# Design review: a minibinder against a plant PRELI/MSF1 protein

The target was a PRELI/MSF1 domain-containing protein from a flowering plant (Magnoliopsida), and the sequence used may represent just one of its domains.

Target sequence: MVRAYSQEHTYKHPWERVTSASWRKFADPENKRILSHILEVDTLNHKLDSISGRLYTTRAITIHAPGPWFLRKIIRQDICHCVESTVVDAQSRSMQLSTRNISLEKYIEVEEKIRYDPHPDNPKLWTVCKQETSIRIKPLSALASMAEKIEQKCVDKFQANSAKGREVMERMCKYLEAESRGISA

The site lay across several strands and neighbouring loops. The strands presented an acidic pair, E40 and D42, the polar residues T62 and H81, and a nonpolar patch of L44, A60 and V83. The loops added I102, the basic R76, and the acidic D78 and E105.

The starting design was a 68-residue minibinder that met this site with its second and third helices.

Starting sequence: SLVKEMDKYVKFVEENSDSLGDKRKKKMKEIRDKFFEAVKKGDEEKARELLEDFKGLTEIIKIKQELN

Co-folded model of the target and the binder:
């Protein structure tokens, strides 16, 4: 069974600023405090396709993601490894990120897709972010009988983490805006 | 068994260690050592947790190799 949801957010910042913010967000110490569930980010590959000008990045992300209390007798995994694949196309001004879990793949599949594009109402100054998240509890796993309860808890957690992600992005965009005008924080 | 499964992953890591940075090598060695300590103590729950963590890191090695 698959639980899916989507979210949309407008950043009142140009696409170039939003994509720069996305790239730099893990390096800032205050952002690390806000995103305390992210334990480690490791870049596995950077590849510029010289013909298309597209930049491909693959990151391994380690997350502290303890399961719900009612699953502790079945799964006591607190650490989750994920892979994030990013494509940036500066010519078309598009950025796409796809993240999926590596850990616990026999029990649960989580995929998150995020897209940043110029906002159609103000493409020079605004950026639209569209996020799609899908959660599937494997039907033959020990978790299948509780799938709806697990999916709802996962949705709640991902929505809370998405809100933290938006907070970090808005903070970085504001910082970069000040930097571009010669105003330091 | 848990030990057989860990031995399989350890062999894979040894055969593919060139794909790892020093930080990841150190982390995987720590997890491996803690796994065998948990087995020696009879702590099956801890051993299963550490095995899954180690397995996840081996999948990252495979992904990095596919990107080359």
């Amino acid at each position: 069974m698959v639980r899916a949801y989507s979210q949309e957010h407008t950043y009142k910042h140009p696409w170039e600023r939003v994509t720069s913010a996305s790239w730099r967000k893990f390096a800032d110490p205050e952002n690390k405090r806000i995103l305390s569930h992210i334990l480690e980010v490791d870049t596995l590959n950077h590849k510029l396709d010289s013909i298309s000008g597209r930049l491909y990045t693959t990151r391994a992300i380690t997350i502290h993601a303890p399961g719900p209390w009612f699953l502790r007798k079945i799964i006591r995994q607190d650490i989750c490894h994920c892979v994030e694949s990013t494509v940036v196309d500066a010519q078309s001004r598009s950025m796409q990120l796809s993240t999926r879990n590596i850990s616990l793949e026999k029990y649960i599949e989580v995929e998150e897709k995020i897209r940043y594009d110029p906002h159609p109402d103000n493409p020079k100054l605004w950026t639209v972010c569209k996020q799609e998240t899908s959660i599937r509890i494997k039907p033959l796993s020990a978790l299948a009988s509780m799938a709806e309860k697990i999916e709802q808890k996962c949705v709640d957690k991902f929505q809370a983490n998405s809100a933290k992600g938006r907070e970090v992005m808005e903070r970085m965009c504001k910082y970069l805006e000040a930097e571009s005008r010669g105003i330091s924080a | 068994s848990l030990v057989k499964e860990m031995d399989k992953y350890v062999k894979f890591v040894e055969e593919n260690s060139d794909s790892l940075g020093d930080k990841r090598k150190k982390k995987m060695k720590e997890i491996r050592d803690k796994f065998f300590e948990a087995v020696k103590k009879g702590d099956e729950e801890k051993a299963r947790e550490l095995l899954e963590d180690f397995k996840g890191l081996t999948e990252i090695i495979k992904i990095k190799q596919e990107l080359n």

Every structure and binding outcome here came from prediction, and none was measured.

## 1. K23N/R24A/L57V

On binder helix 2, K23 formed a salt bridge with target E40, and R24 with target D42. On helix 3, L57 rested against target H81. Against the starting design, K23N/R24A/L57V was predicted to give a far poorer binder and was dropped. The mutant could not be placed reliably on the target. Removing both positive charges opposite the acidic pair was a plausible cause, although L57V may have contributed.

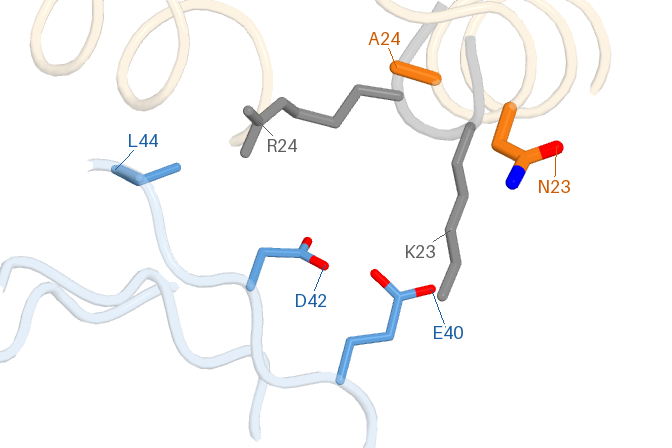
R24A and K23N near target E40, D42 and L44, with old side chains in gray, new ones in orange and target residues in blue. The close-ups each come from a single predicted structure, whose polar contacts are dashed; the text follows the consensus of the predictions, so the two can differ.

## 2. D53N/E59K

Both positions lay on helix 3, where D53 hydrogen-bonded to target H81 and E59 lay against target I102. Owing to D53N/E59K, the modelled complex strengthened, and this mutant became the running best.

N53 kept the hydrogen bond to H81 and added a backbone one. K59 still touched I102, now hydrogen-bonded to its backbone, and formed a salt bridge with target E105, which binder K55 gave up. Shedding negative charge probably suited this acidic site, but neither mutation could be credited alone.

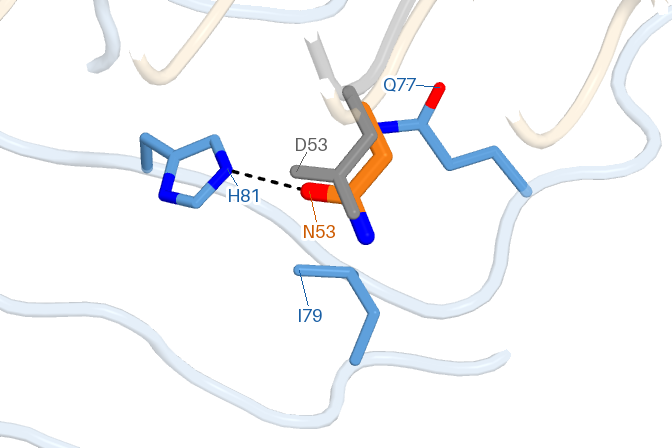
D53N with target Q77, I79 and H81.

## 3. K23N

Binder K23 lay against target E40 and formed a salt bridge with it. Following K23N, the complex was predicted to be about equally stable, and the running best kept its lysine. The shorter, neutral asparagine only grazed E40, which suggested that this salt bridge had contributed little.

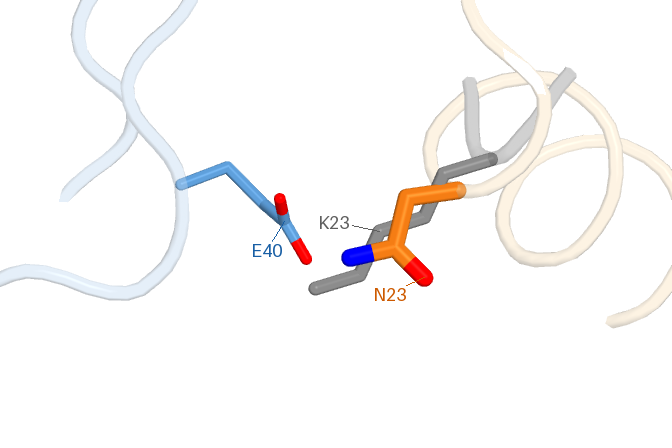
K23N beside target E40.

## 4. R24L/K64H

Binder R24 touched target E40, formed a salt bridge with D42 and hydrogen-bonded to T62. K64, late in helix 3, leaned on target L44. Against the running best, R24L/K64H was predicted to bind far more weakly and was discarded. No dependable bound arrangement emerged. Leucine could supply none of the arginine's polar interactions, a likely cost, though the effect of K64H was not separated out.

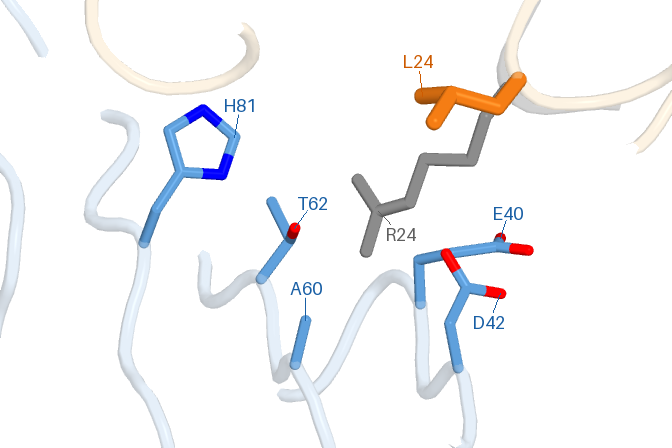
R24L, with the mutant laid onto the earlier design's pose, near target E40, D42, A60, T62 and H81.

## 5. R24W/N53D

Binder R24 engaged target E40, D42 and T62, while N53 hydrogen-bonded to target H81. Owing to R24W/N53D, the computed complex weakened greatly, so the running best stood.

The binder shifted on the target. W24 hydrogen-bonded to D42 and lay over target L44 and A60, while D53 left H81 and merely brushed target Q77 and S103. Binder K27 gained a salt bridge with E40, but K59, I60 and I63 each lost an interaction. The bulky tryptophan, the restored negative charge, or both may have unseated helix 3.

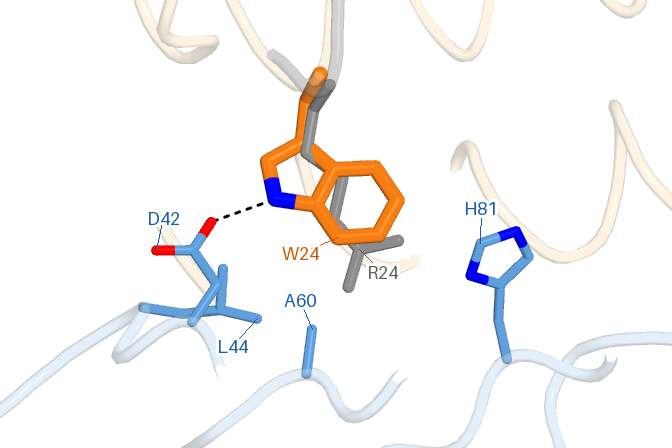
R24W, with the old binder laid onto the new pose, near target D42, L44, A60 and H81.

## 6. R24M

This mutant changed only binder R24, the partner of target E40, D42 and T62. Following R24M, the predicted complex was less stable, and arginine was retained. Methionine found no lasting contact with the target. A long, flexible side chain was apparently insufficient in this background without the arginine's charge and hydrogen-bond donors.

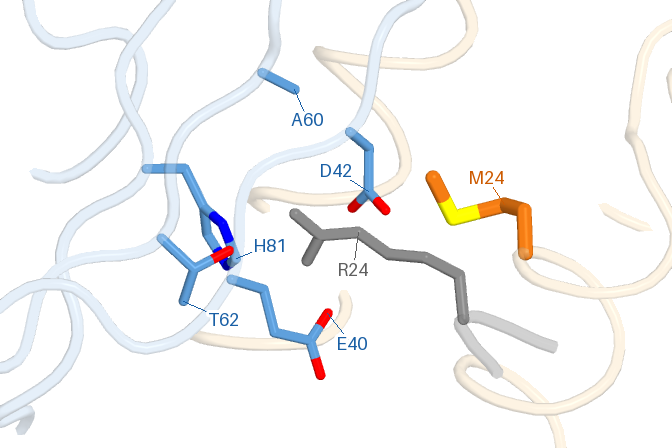
R24M with target E40, D42, A60, T62 and H81.

## 7. K23P/G56N

Binder K23 paired with target E40, and G56 on helix 3 lightly touched target H81 and I102. Against the running best, K23P/G56N was predicted to give a poorer binder and was set aside.

P23 made no consistent contact. N56 settled against target H81 and S103, but binder N53 lost its backbone hydrogen bond to H81. The added side chain may have crowded a close approach, or proline may have disturbed helix 2.

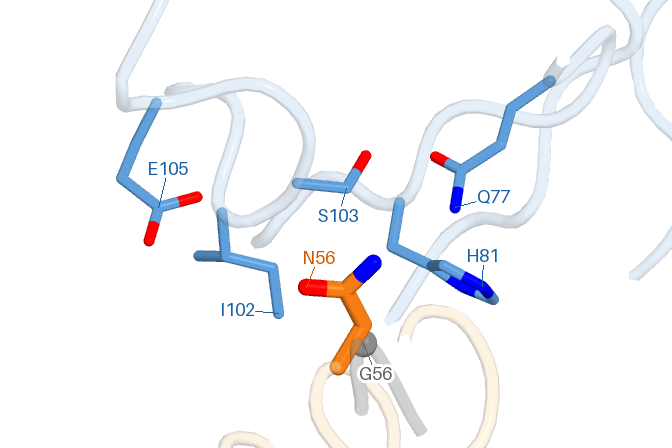
G56N with target Q77, H81, I102, S103 and E105.

## 8. K23N/R24L

Binder K23 and R24 supplied helix 2's salt bridges to target E40 and D42. Owing to K23N/R24L, predicted binding weakened sharply, and neither mutation was kept. The mutant had no trustworthy position on the target. Since K23N alone had been tolerated, the loss of R24 was the likelier cause, perhaps aggravated by removing the neighbouring charge.

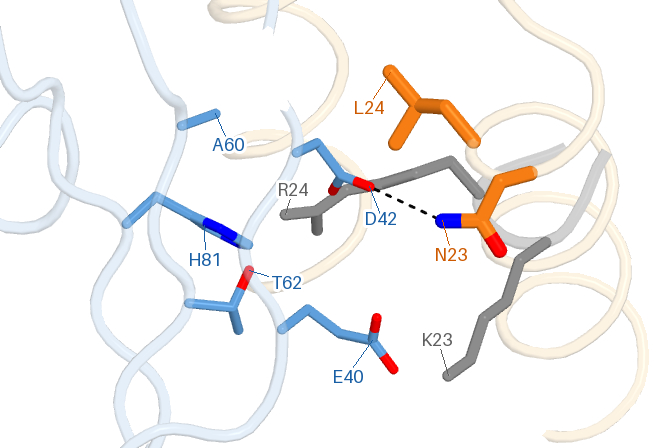
R24L and K23N with target E40, D42, A60, T62 and H81.

## 9. R24L/E49K/L57K

Binder R24 contacted target E40, D42 and T62. On helix 3, E49 lay against target R76 and L57 against target H81. Following R24L/E49K/L57K, the modelled complex was more stable, and all three mutations entered the running best.

L24 had no persistent contact, but K57 formed a salt bridge with E40 and hydrogen-bonded to T62 while still resting on H81. Binder K27 also paired with E40, and K49 with target D78, although binder R48 now sat near the like-charged R76. K57 and K27 probably took over much of R24's role, which would explain why leucine was tolerated here after appearing in much poorer mutants.

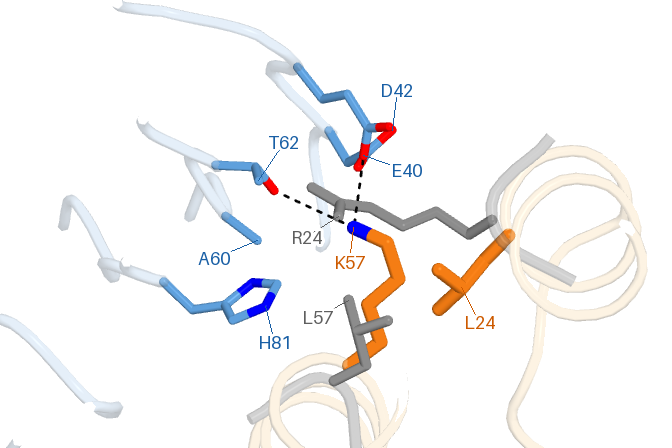
L57K and R24L with target E40, D42, A60, T62 and H81.

## 10. N53S

Binder N53 hydrogen-bonded to target H81. Against the running best, N53S was predicted to leave a far poorer binder, so asparagine stayed. Serine scarcely reached H81, and binder K49 no longer packed against target D78. Serine can form hydrogen bonds, but it was probably too short to make this one.

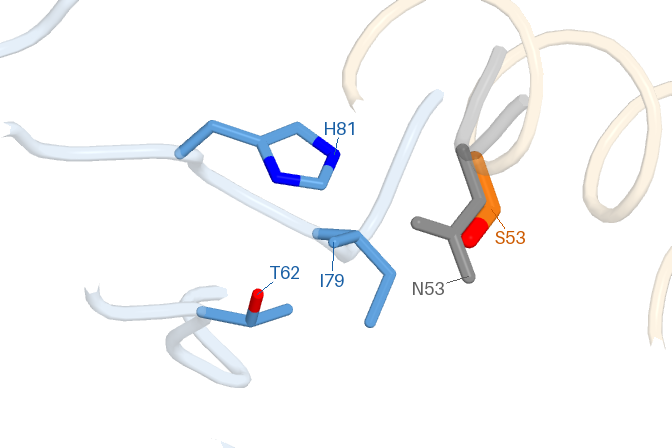
N53S with target T62, I79 and H81.

## 11. K23R/R48E

Binder K23 by now had no regular partner, while R48 on helix 3 lay against target R76, bringing like charges together. Owing to K23R/R48E, the computed complex strengthened, and the mutant became the running best.

R23 formed salt bridges with target E40 and D42, while E48 only skimmed R76. Binder K57 gained a hydrogen bond to target H81, and K49 lost its packing against target D78. Arginine's longer reach, relief of the repulsion at R76, or both could have explained the gain.

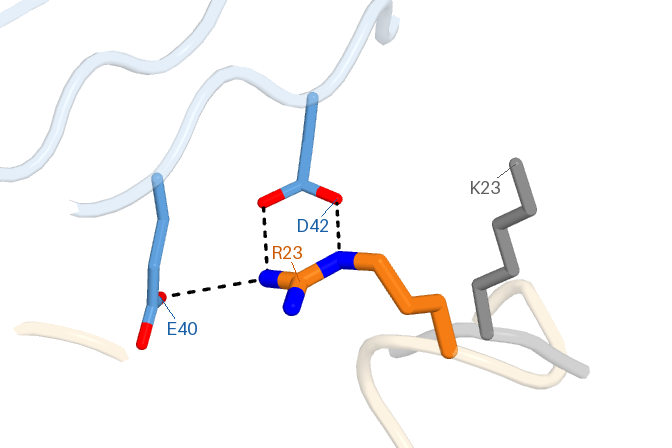
K23R with target E40 and D42.

## 12. E48K/I60L/L67N

Along helix 3, E48 grazed target R76, I60 sat on target L44 and A60, and L67 covered target L44, N45 and T58. Following E48K/I60L/L67N, the complex was predicted to be less stable, and the running best was unchanged.

K48 held no contact. L60 kept the isoleucine's partners and added target I102, while N67 hydrogen-bonded to N45 and T58 but left L44. At target H81, binder N53 regained its backbone hydrogen bond and K57 lost its hydrogen bond. These mixed changes did not clearly explain the result; lost nonpolar packing at 67 and renewed positive charge at 48 were both candidates.

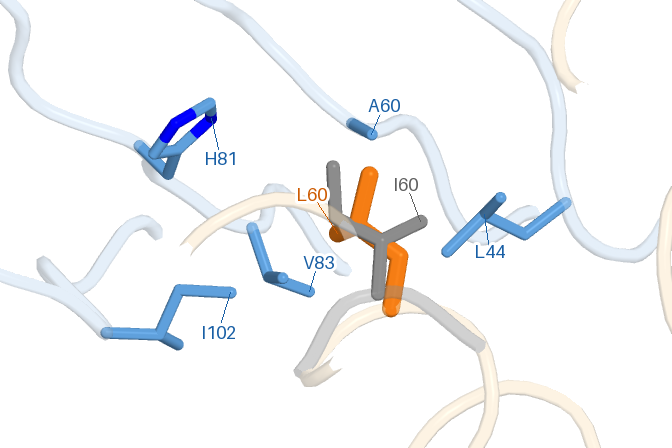
I60L with target L44, A60, H81, V83 and I102.

## 13. N53D/K57V

Binder N53 and K57 both hydrogen-bonded to target H81, and K57 also engaged target E40 and T62. Against the running best, N53D/K57V was predicted to bind much more poorly and was dropped.

D53 still hydrogen-bonded to H81 and touched target I79, whereas V57 lost E40 and T62 and hardly met H81. Binder K27 picked up a hydrogen bond to T62. The contacts pointed to the missing lysine, though an extra negative charge facing an acidic site may also have hurt.

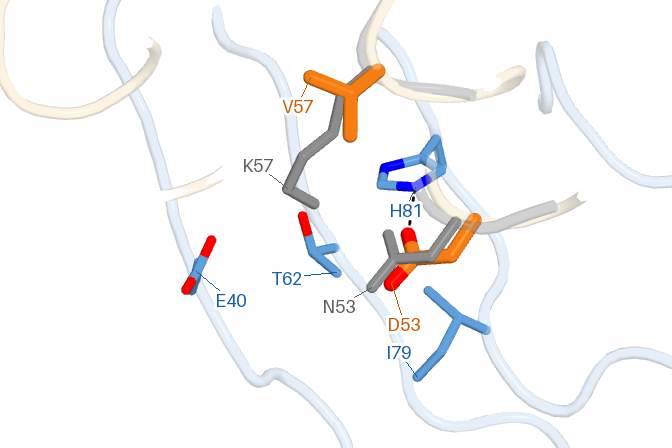
N53D and K57V with target E40, T62, I79 and H81.

## 14. E45D/N53D/I60D

On helix 3, E45 brushed target R76, N53 hydrogen-bonded to target H81, and I60 rested on target L44 and A60. Owing to E45D/N53D/I60D, the modelled complex weakened severely, and the mutant was discarded. Its placement was too uncertain to assign contacts. Burying aspartate against a nonpolar patch carries a high desolvation cost, making I60D a reasonable suspect, but it was never tested alone.

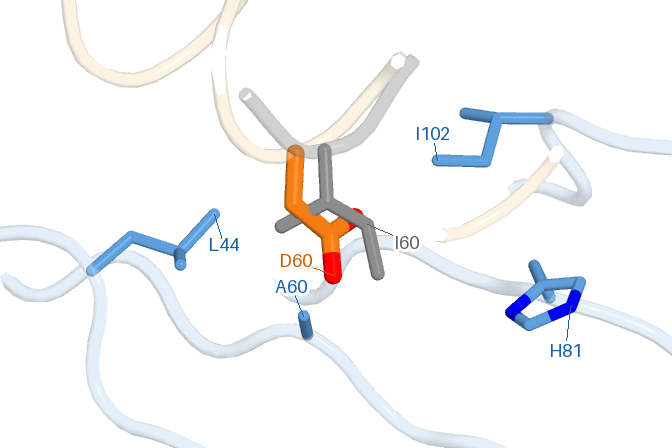
I60D with target L44, A60, H81 and I102.

## 15. I60F

Binder I60 touched target L44 and A60 in the nonpolar patch. Following I60F, the predicted complex was more stable, and the mutation joined the running best.

Phenylalanine kept those partners and extended to target H81, V83 and I102. Binder N53 regained its backbone hydrogen bond to H81, while K57 lost its hydrogen bond there. The broad aromatic ring probably covered surface that isoleucine had left unfilled.

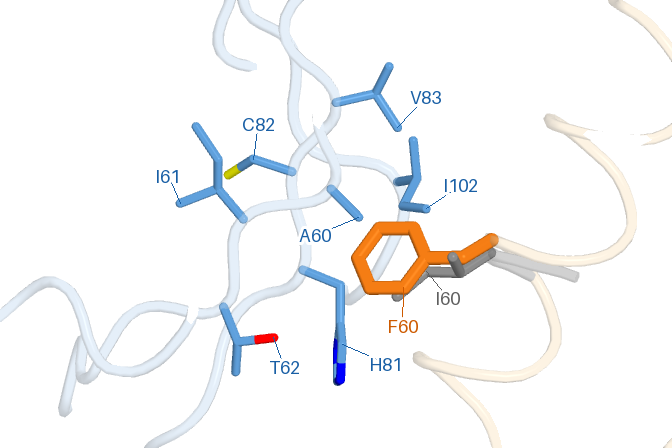
I60F with target A60, I61, T62, H81, C82, V83 and I102.

## 16. E48Y/K49I

Binder E48 made glancing contact with target R76 and Q77, and K49 formed a salt bridge with target D78. Against the running best, E48Y/K49I was predicted to leave binding about unchanged and was not adopted. Y48 lay against R76, while I49 lost the salt bridge and only grazed R76. Either the new packing offset that loss, or this loop contributed little.

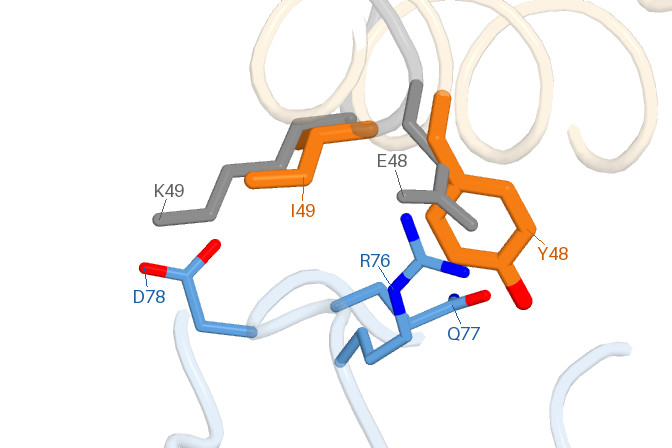
E48Y and K49I with target R76, Q77 and D78.

## 17. K27L/L67P

K27 on helix 2 formed a salt bridge with target E40, and L67 near the binder's end touched target N45 and T58. Owing to K27L/L67P, the computed complex weakened, and the running best stood.

L27 still touched E40 but could not pair with its charge. P67 made no sustained contact, although binder I63 gained packing against target L44. The lost salt bridge, the lost leucine packing, or proline fraying the helix end could each have contributed.

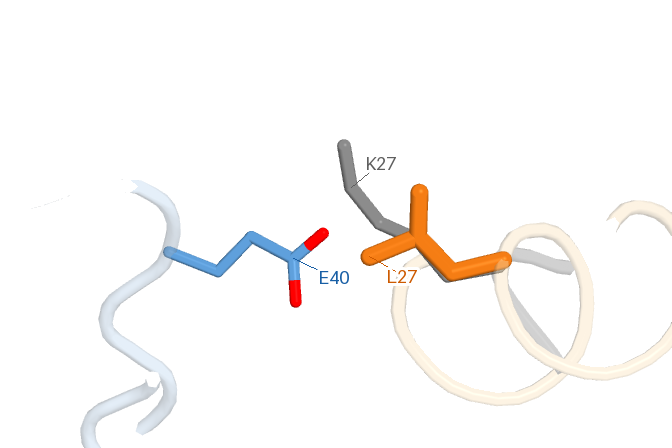
K27L beside target E40.

## The final design and what the target wants

The overall best was mutant 15, which carried K23R/R24L/R48E/E49K/D53N/L57K/E59K/I60F. It was predicted to bind far better than the starting design, with a confidently modelled interface.

Final sequence: SLVKEMDKYVKFVEENSDSLGDRLKKKMKEIRDKFFEAVKKGDEEKAEKLLENFKGKTKFIKIKQELN

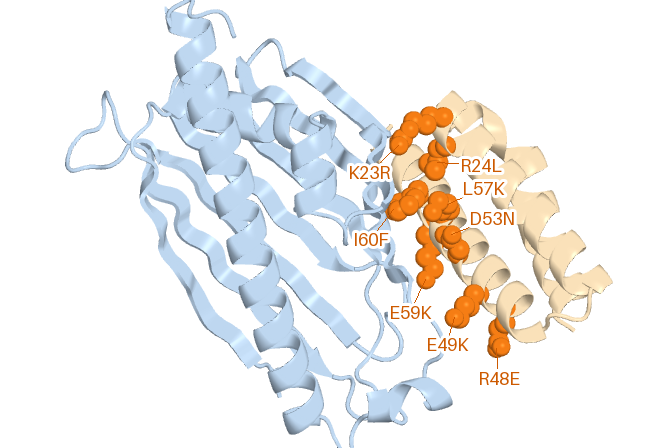
The whole final complex, with the target in pale blue, the binder in pale orange and side chains that differ from the start as orange spheres.

The predictions favored an interface carried mainly by helix 3. A large aromatic side chain at binder position 60 suited the patch of target L44, A60, V83 and I102, with further packing from binder I63, K64 and L67. Asparagine was preferred at 53 for hydrogen bonding to target H81, and lysine at 59 suited target I102 and E105.

They also favored positive charge opposite target E40 and D42, finally supplied by binder R23, K27 and K57, with K57 also hydrogen-bonding to target T62. R24 appeared dispensable only in a design that had gained K57. Binder positions 48 and 49 were more permissive, although positive charge at 48 looked unhelpful near target R76.

The predictions argued against removing basic residues opposite the acidic pair without replacement, and against serine at 53. Aspartate at 53 or 60, valine at 57, asparagine at 56 or 67, and proline at 23 or 67 also looked worth avoiding, though that evidence came only from combined mutations.